The target is a DUF1858 domain-containing protein from Atopobiaceae, possibly a single domain of a longer chain. Its sequence is: MGVSVDSKIKALAKNEAAADIICKYSPGFKTDPQMKMVYGLTLRKLASFPQAKELADHLDEIDAELKALGD

The starting binder is a nanobody with this sequence: QVQLQESGGGLVQPGGSLRLSCAASGRISSTYLMSWFRQAPGKEREFVAVADWSYGKTFYADSVQGRFTVSRDDAKNTVYLQMNSLKPEDTAVYYCAILEFYNNLPRVLYWGQGTQVTVSA

The two are predicted to dock like this:
């Protein structure tokens, strides 16, 4: 039982398959050391920023891919 | 170059309140987001709150949601953190920070010096 866009960014960053999914829309997700600063947010909260439009525009697709990891 | 000056920290009893201020000076871009982070002893620095004035949105860490309120005075390039119902777990050095998004991800560009908040009986 896996992860979703309502998972904390910490959990997503530590799950290599989940992080790979997110990197398709936000290059740097896996490699930027500053991601620790937002580990306490969910991906959905991060996508709520207008500046994160690419994540927001694809959030439903990302969520489906993340949830599929648990199958 | 941007400089951030925090103030308002102190010692307070559980259940009490404090208001932190952070004034930004220097070259302030319209794409900058003013935010608060904190670092408790022995822990990593963590996000607390951010205000995005372009769309009227504010965001909070779950642990402070409903108790802390961030607000901003754009004319003064100043951000405030009203902290209510304080708990011992809120004890930390609180840092003002400027964020900017790059590739849909936030990056901290500038840190303030920090102000100590201690919640103790």
């Amino acid at each position: 039982m896996g992860v979703s866009v309502d998972s904390k960014i910490k959990a997503l960053a530590k799950n290599e398959a989940a992080a790979d999914i997110i990197c398709k829309y936000s290059p740097g997700f896996k490699t930027d050391p500053q991601m620790k600063m937002v580990y306490g947010l969910t991906l959905r909260k991060l996508a709520s920023f207008p500046q994160a439009k690419e994540l927001a525009d694809h959030l439903d697709e990302i969520d489906a891919e993340l949830k599929a990891l648990g199958d | 170059q941007v400089q951030l000056q925090e103030s308002g920290g102190g010692l307070v009893q559980p259940g009490g309140s404090l208001r932190l201020s952070c004034a930004a000076s220097g070259r302030i871009s319209s794409t900058y987001l003013m935010s608060w982070f904190r670092q408790a002893p022995g822990k990593e620095r963590e996000f607390v709150a951010v205000a995005d004035w372009s769309y009227g949105k504010t965001f909070y860490a779950d642990s402070v949601q409903g108790r802390f309120t961030v607000s901003r005075d754009d004319a003064k390039n100043t951000v405030y953190l009203q902290m209510n119902s304080l708990k011992p777990e809120d004890t930390a050095v609180y840092y003002c920070a400027i964020l900017e998004f790059y590739n849909n991800l936030p990056r901290v560009l500038y840190w303030g010096q920090g102000t100590q908040v201690t919640v103790s009986a």

Residues are numbered sequentially along each chain, not by an antibody scheme. All structures and binding effects here are computed from modelled interfaces, not measured.

The nanobody starts with its CDR3 loop against a largely nonpolar patch, where its F101, L105 and P106 meet target residues including F29, M35, L46 and F49. Binder L33 in CDR1, and V50 and F59 in CDR2, also rest on target F49. In the framework, F37, R45 and W111 surround target M37, while E44 and D62 form salt bridges with target lysines.

What consequence does F59M+F101G have for binding to the target? Predicted binding becomes much stronger. Binder F59 lies against target S48 and F49, while the flexible methionine covers K45 and F49. Glycine gives up the CDR3 ring's packing on target L46, F49 and Q51, but binder L33 now reaches target P50 and Q51, and binder L99 reaches F49. Removing the ring may let its neighbours settle closer, though neither mutation can be credited alone. Both carry forward into the running best.

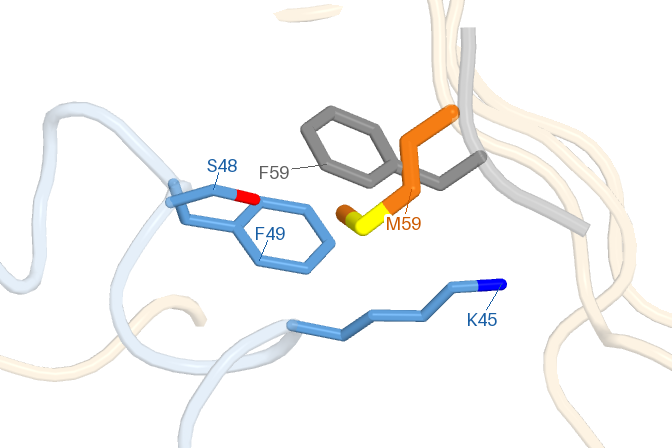
F59M is shown beside target K45, S48 and F49, with the old side chain gray, the new one orange and the target's residues blue. Here and below, any dashes link polar atoms that lie close in one sampled model; the description keeps to bonds found in a majority of the models.

What happens to affinity when M59F+N103D+N104V is introduced? Predicted affinity falls sharply. In the running best, binder N103 touches target P27, and binder N104 hydrogen-bonds to target Y25 and S26. Valine has no side-chain amide to offer, but the variant cannot be placed reliably on the target, so the cause stays open. The running best stands.

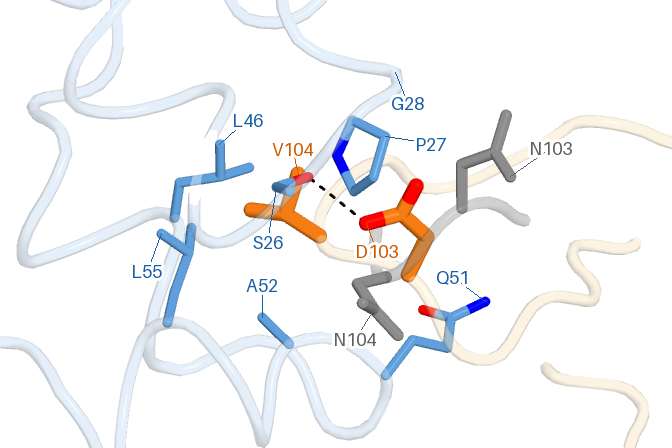
N104V and N103D are shown with target residues including S26, P27 and L55.

Weaker or stronger: the binder with G101E+L105F? Much weaker, by prediction. The glutamate lies against target Q51 without gaining a charged partner. At binder position 105, phenylalanine keeps the leucine's contacts with target S26, F29 and L46 and adds M35 and L55, while binder N104 stops packing against target S26. The ring may crowd the loop, or the acid may be costly beside a nonpolar patch. Neither is kept.

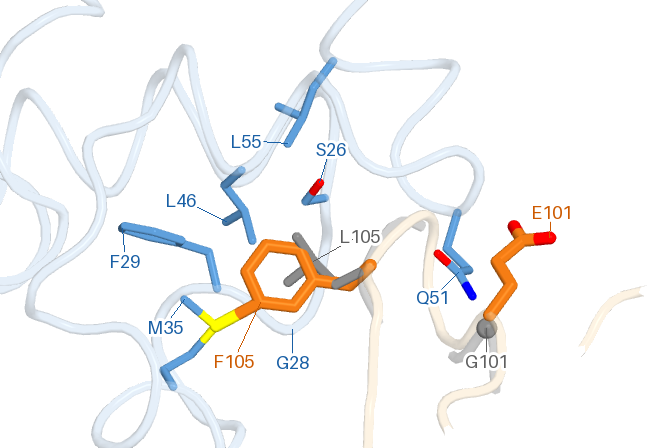
L105F and G101E are shown with target residues including F29, M35, L46 and Q51.

Is there any binding penalty from W53F+M59F+G101F? Yes, a large predicted one. This amounts to the starting design with W53F, at a CDR2 position that makes no lasting target contact with either ring. Binder F59 covers the same target residues as methionine, and F101 returns to target L46, F49 and Q51, while binder L33 loses target P50 and Q51. Undoing the earlier gain could account for the drop, so it says little about W53F. The variant is set aside.

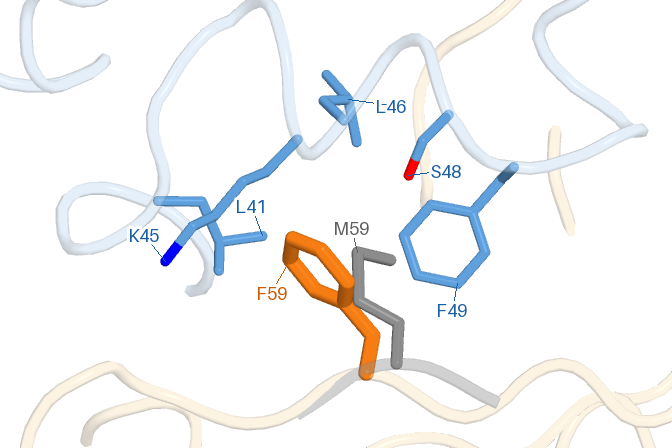
M59F is shown with target residues including K45, S48 and F49.

If we swap in M59W+L105N, does the binder hold onto the target any differently? Yes, it is predicted to lose much of its hold, and no dependable binding arrangement emerges. Binder L105 normally nestles among target S26, G28, F29 and L46, a mostly nonpolar setting that probably suits asparagine poorly. Tryptophan may also be too bulky beside target K45 and F49. Both are dropped.

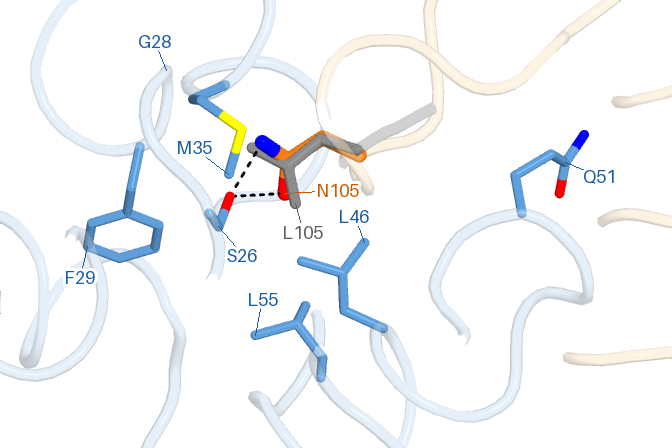
L105N is shown with target residues including S26, F29, M35 and L46.

How does E100H+N103V affect binding? Predicted binding becomes much weaker. Binder position 100 only grazes target Q51, as either glutamate or histidine. Valine at 103 gives up the asparagine's contact with target P27 and merely brushes S26, although binder R107 gains a salt bridge to target D32. These small changes do not explain so large a loss, and the running best stays.

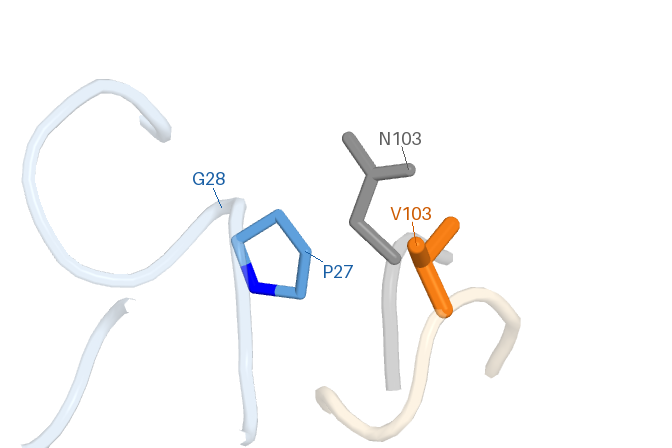
N103V is shown beside target P27 and G28.

What happens to affinity with V50I+P106H? It is predicted to fall steeply. Isoleucine meets target F49 just as valine does. Binder P106, however, sits on target L46, F49 and Q51, whereas histidine lies over at D32 and M35, and binder residues 99, 103 and 104 lose contacts too. Proline's compact, rigid ring may help shape CDR3, though V50I could share the blame. Neither carries forward.

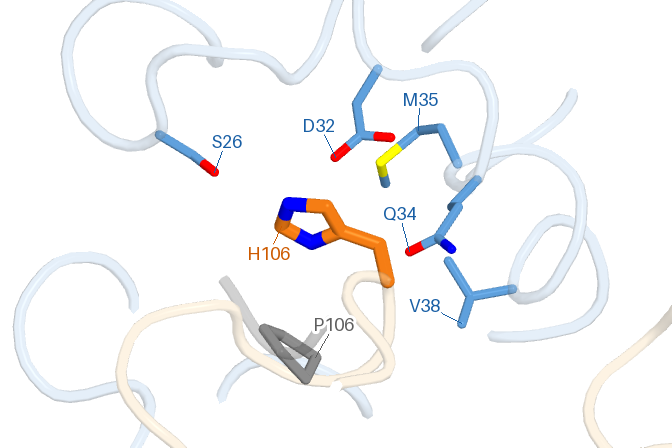
P106H is shown near target D32, Q34 and M35, with the old binder laid onto the new pose.

Is the binder weaker or stronger with W53Y+P106N+V108H? The prediction is far weaker, with no trustworthy placement on the target. Binder W53 has no regular target contact to lose, and V108 bonds to target Q34 through its backbone, which histidine could in principle also do. Replacing the nonpolar P106 is again a suspect, but it is not tested alone. The running best is unchanged.

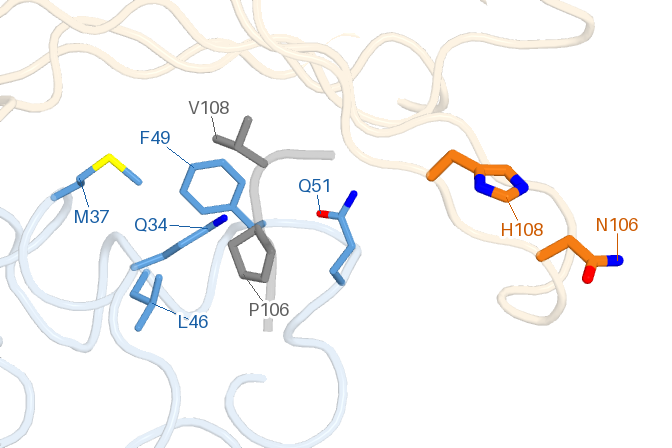
P106N and V108H are shown near target Q34, M37, L46 and F49, with the variant laid onto the earlier design's pose.

Does G101F+N103D+N104V carry a binding penalty? No, it brings a predicted bonus. The binder shifts on the target, and its restored F101 lies on target L46, Q51 and A52. Binder D103 leaves target P27 to hydrogen-bond with S26. Valine trades the polar bonds of binder N104 for packing against target Y25, E54 and L55, a surface with room for a small nonpolar group. In CDR1, binder S30 gains a backbone hydrogen bond to target Q51.

The same N103D+N104V pair fared badly alongside binder F59 and G101, so its value appears to depend on its neighbours. This variant, which retains M59, becomes the running best.

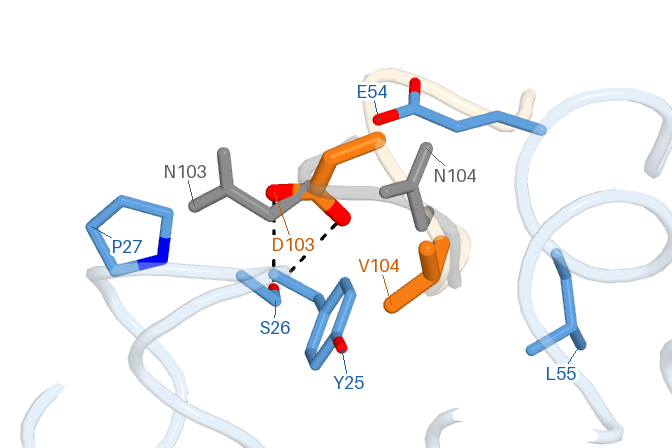
N104V and N103D are shown near target Y25, S26, E54 and L55, with the old binder laid onto the new pose.

With Y32L+L33M swapped in, does the binder hold on any differently? Yes, its predicted hold is much poorer. Binder Y32 only skims target Q51, and leucine makes no consistent contact. Methionine at 33 keeps target F49 but loses Q51, and the bond from binder S30 to Q51 disappears. CDR1 seems to lose its footing on that glutamine. Both mutations are discarded.

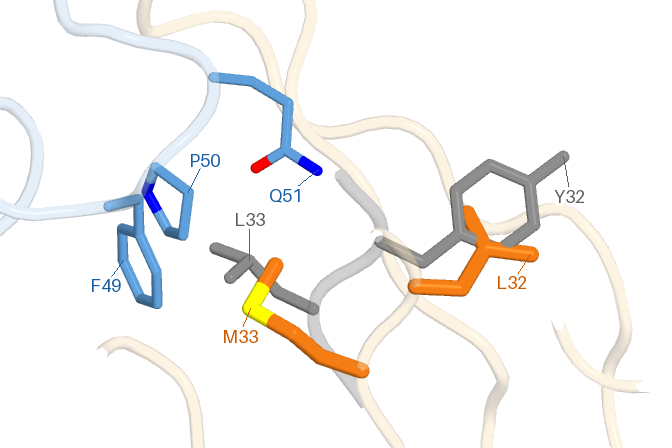
L33M and Y32L are shown with target F49, P50 and Q51.

What does V50R+F101I do to binding? Predicted binding becomes far weaker, and the complex cannot be modelled with confidence. Arginine puts a long, charged chain where binder V50 meets target F49, which may be hard to accommodate. Isoleucine replaces the flat ring that rests on target L46, Q51 and A52. Either could be responsible, and the running best stands.

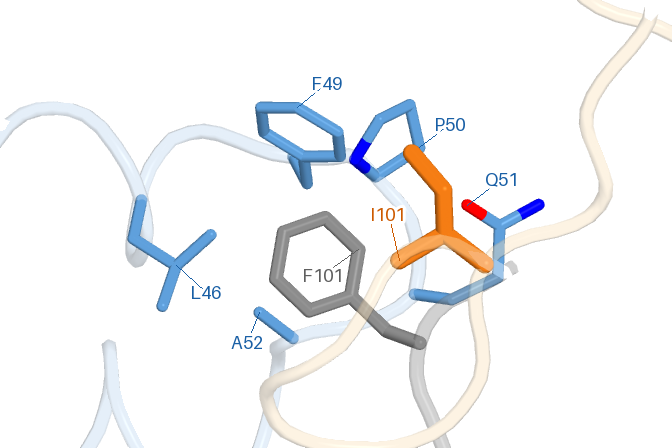
F101I is shown with target residues including L46, Q51 and A52.

What happens to affinity when S54R+M59F is introduced? Predicted affinity rises. Binder S54 scarcely reaches target Q51, and arginine finds no stable partner on the target. Phenylalanine at 59 keeps the methionine's contacts with target K45 and F49 but gives up L41, which binder V50 picks up. The contacts offer no clear reason for the gain, and M59F also appeared in losing variants. Both mutations join the running best.

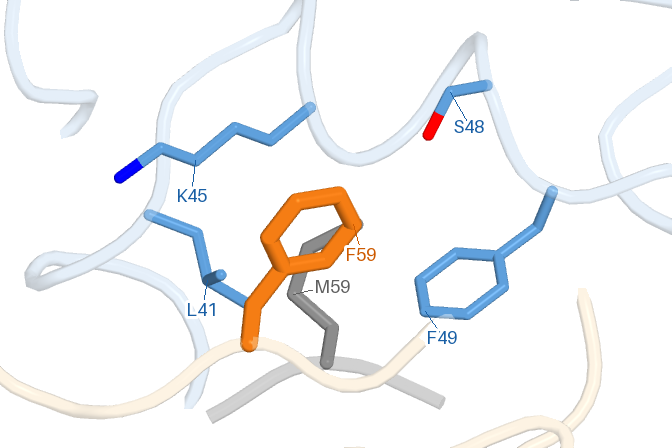
M59F is shown with target L41, K45, S48 and F49.

Weaker or stronger with Y55I+F101N? Much weaker in the prediction, with no reliable bound arrangement. Binder Y55 rests on target P50, and aromatic rings pair well with proline. Binder F101 covers target L46, which a polar amide would probably do less well. Both rings go at once, so their shares are unknown, and the variant is dropped.

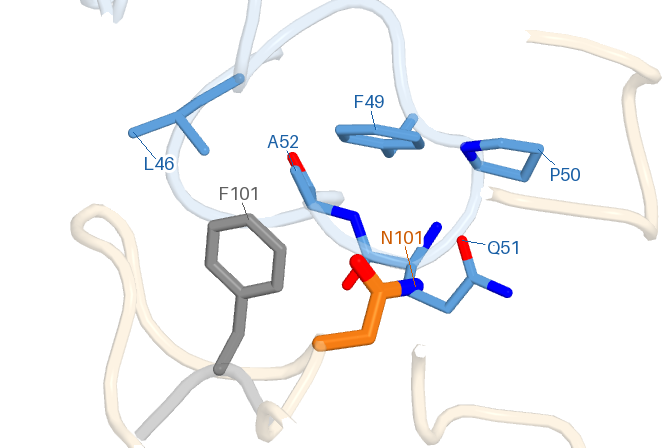
F101N is shown near target L46, Q51 and A52, with the variant laid onto the earlier design's pose.

Any binding penalty from V50D+V104I? Yes, a heavy one is predicted. Isoleucine meets the same target residues as binder V104, namely Y25, E54 and L55. Aspartate at 50 loses target L41 and places a charge against F49, while binder K57 loses that ring and binder S30 its bond to target Q51. The misplaced charge is the likelier cause, though it is not isolated. Neither mutation stays.

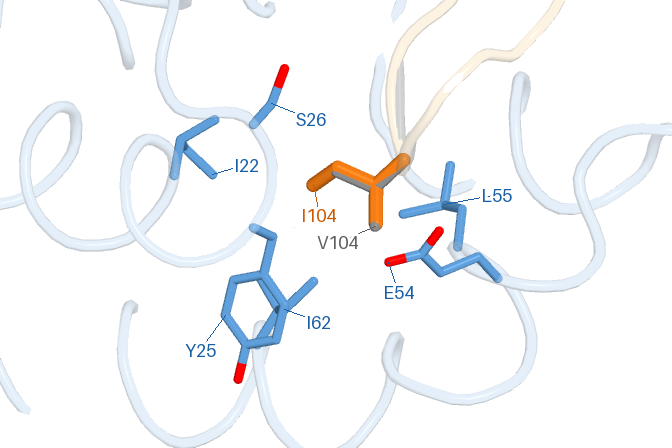
V104I is shown with target residues including Y25, E54 and L55.

If we swap in L33M+L105I, does the binder's hold change? Yes, it is predicted to loosen greatly, and the binder shifts position. As before, binder M33 keeps target F49 but loses Q51, and the hydrogen bonds to Q51 from binder S30 and D52 vanish. Isoleucine at 105 keeps target F29 and M35 but trades S26 for G28 and D32. Even these conservative swaps seem to disturb the fit, and the running best remains.

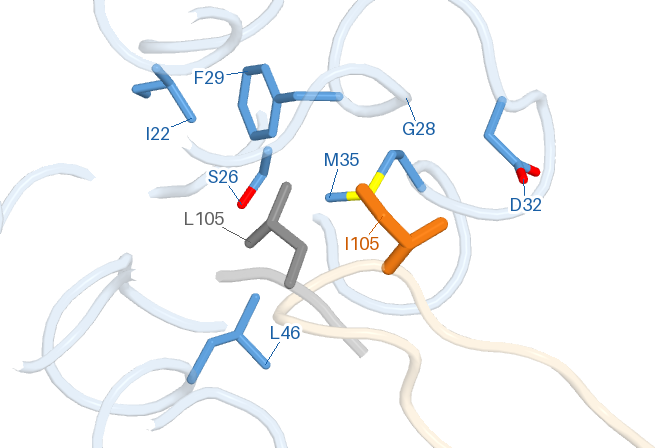
L105I is shown with target residues including S26, F29, D32 and M35.

What consequence does F59E+F101L+V104N have for binding? Predicted binding becomes much weaker. Binder E59 gains a salt bridge to target K45, L101 touches the same target residues as phenylalanine, and N104 hydrogen-bonds to the target backbone at Y25 and L55. Meanwhile, binder D103 loses target S26 and binder V50 loses target L41. The new polar bonds may not repay the cost of shedding water and replacing nonpolar surface. None of these mutations is kept.

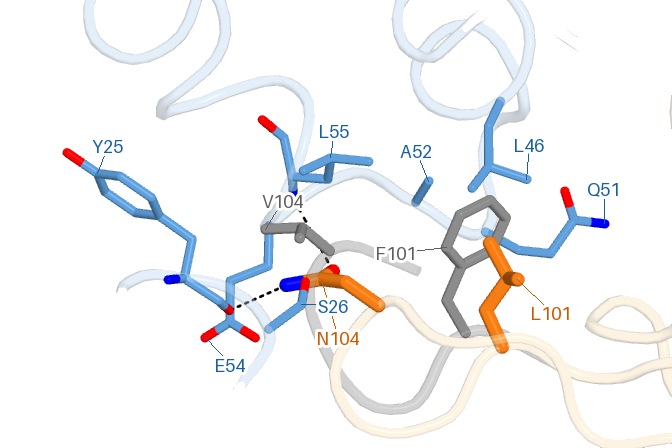
V104N and F101L are shown with target residues including Y25, L46, Q51 and L55.

What happens to affinity when D103S+V108Y is introduced? Predicted affinity drops a long way. Serine exchanges the aspartate's bond to target S26 for bonds to Y25 and E54. Tyrosine keeps the backbone bond to target Q34 and the packing on M37, and adds packing on Q34. Yet binder R107 loses its hydrogen bond to target S26, its salt bridge to D32 and its contact with M35. Disruption of this network is a plausible cause, and the variant is set aside.

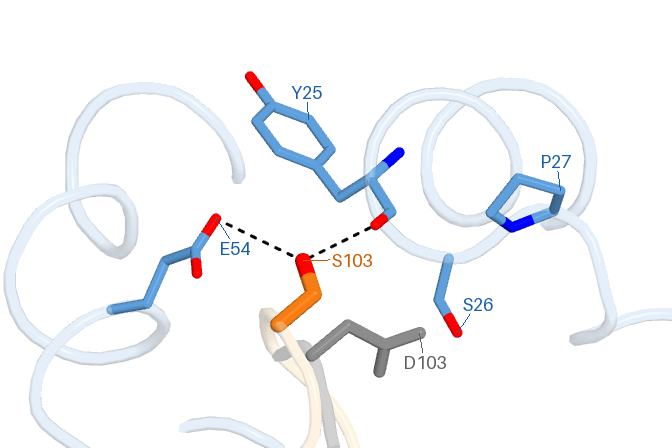
D103S is shown with target Y25, S26, P27 and E54.

The best design overall differs from the start by S54R+N103D+N104V, since positions 59 and 101 have both returned to phenylalanine. It is predicted to bind far better than the start, with a confidently modelled interface. Its sequence is: QVQLQESGGGLVQPGGSLRLSCAASGRISSTYLMSWFRQAPGKEREFVAVADWRYGKTFYADSVQGRFTVSRDDAKNTVYLQMNSLKPEDTAVYYCAILEFYDVLPRVLYWGQGTQVTVSA

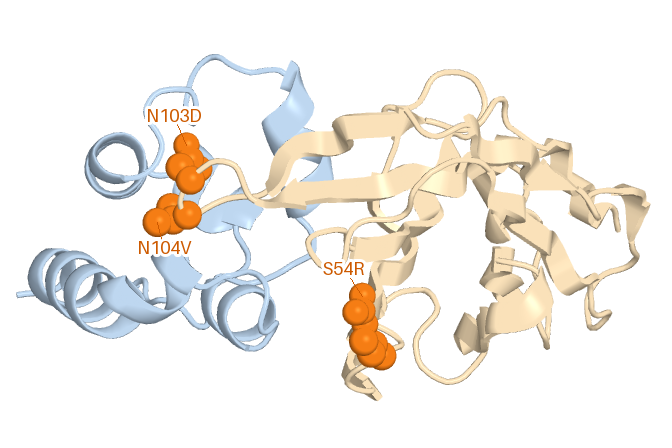
The whole final complex is shown with the target pale blue, the binder pale orange and the side chains that differ from the start as orange spheres.

For this target, the predictions favor close nonpolar packing with polar bonds around it. Target F49 and nearby L41 and P50 are covered by binder L33, V50, Y55 and F59, with methionine also workable at 59. Target M37 is enclosed by binder F37, R45, V108 and W111. In CDR3, the favored set is F101 and P106 on target L46, V104 against target Y25 and L55, and L105 on target F29 and M35. Glycine at 101 and asparagine at 104 did well together in an earlier running best, so these preferences depend on context.

The favored polar contacts join binder D103 and R107 to target S26, binder R107 to target D32, and binder S30 and D52 to target Q51. Framework acids E44 and D62 pair with target K36 and K8. Binder R54 belongs to the best design but has no evident role at the interface.

The predictions argue against a charge at binder position 50 and against replacing L33, L105 or P106, though each of these was tried only alongside other mutations. They also give no reason to chase an extra hydrogen bond or salt bridge at the expense of the existing fit.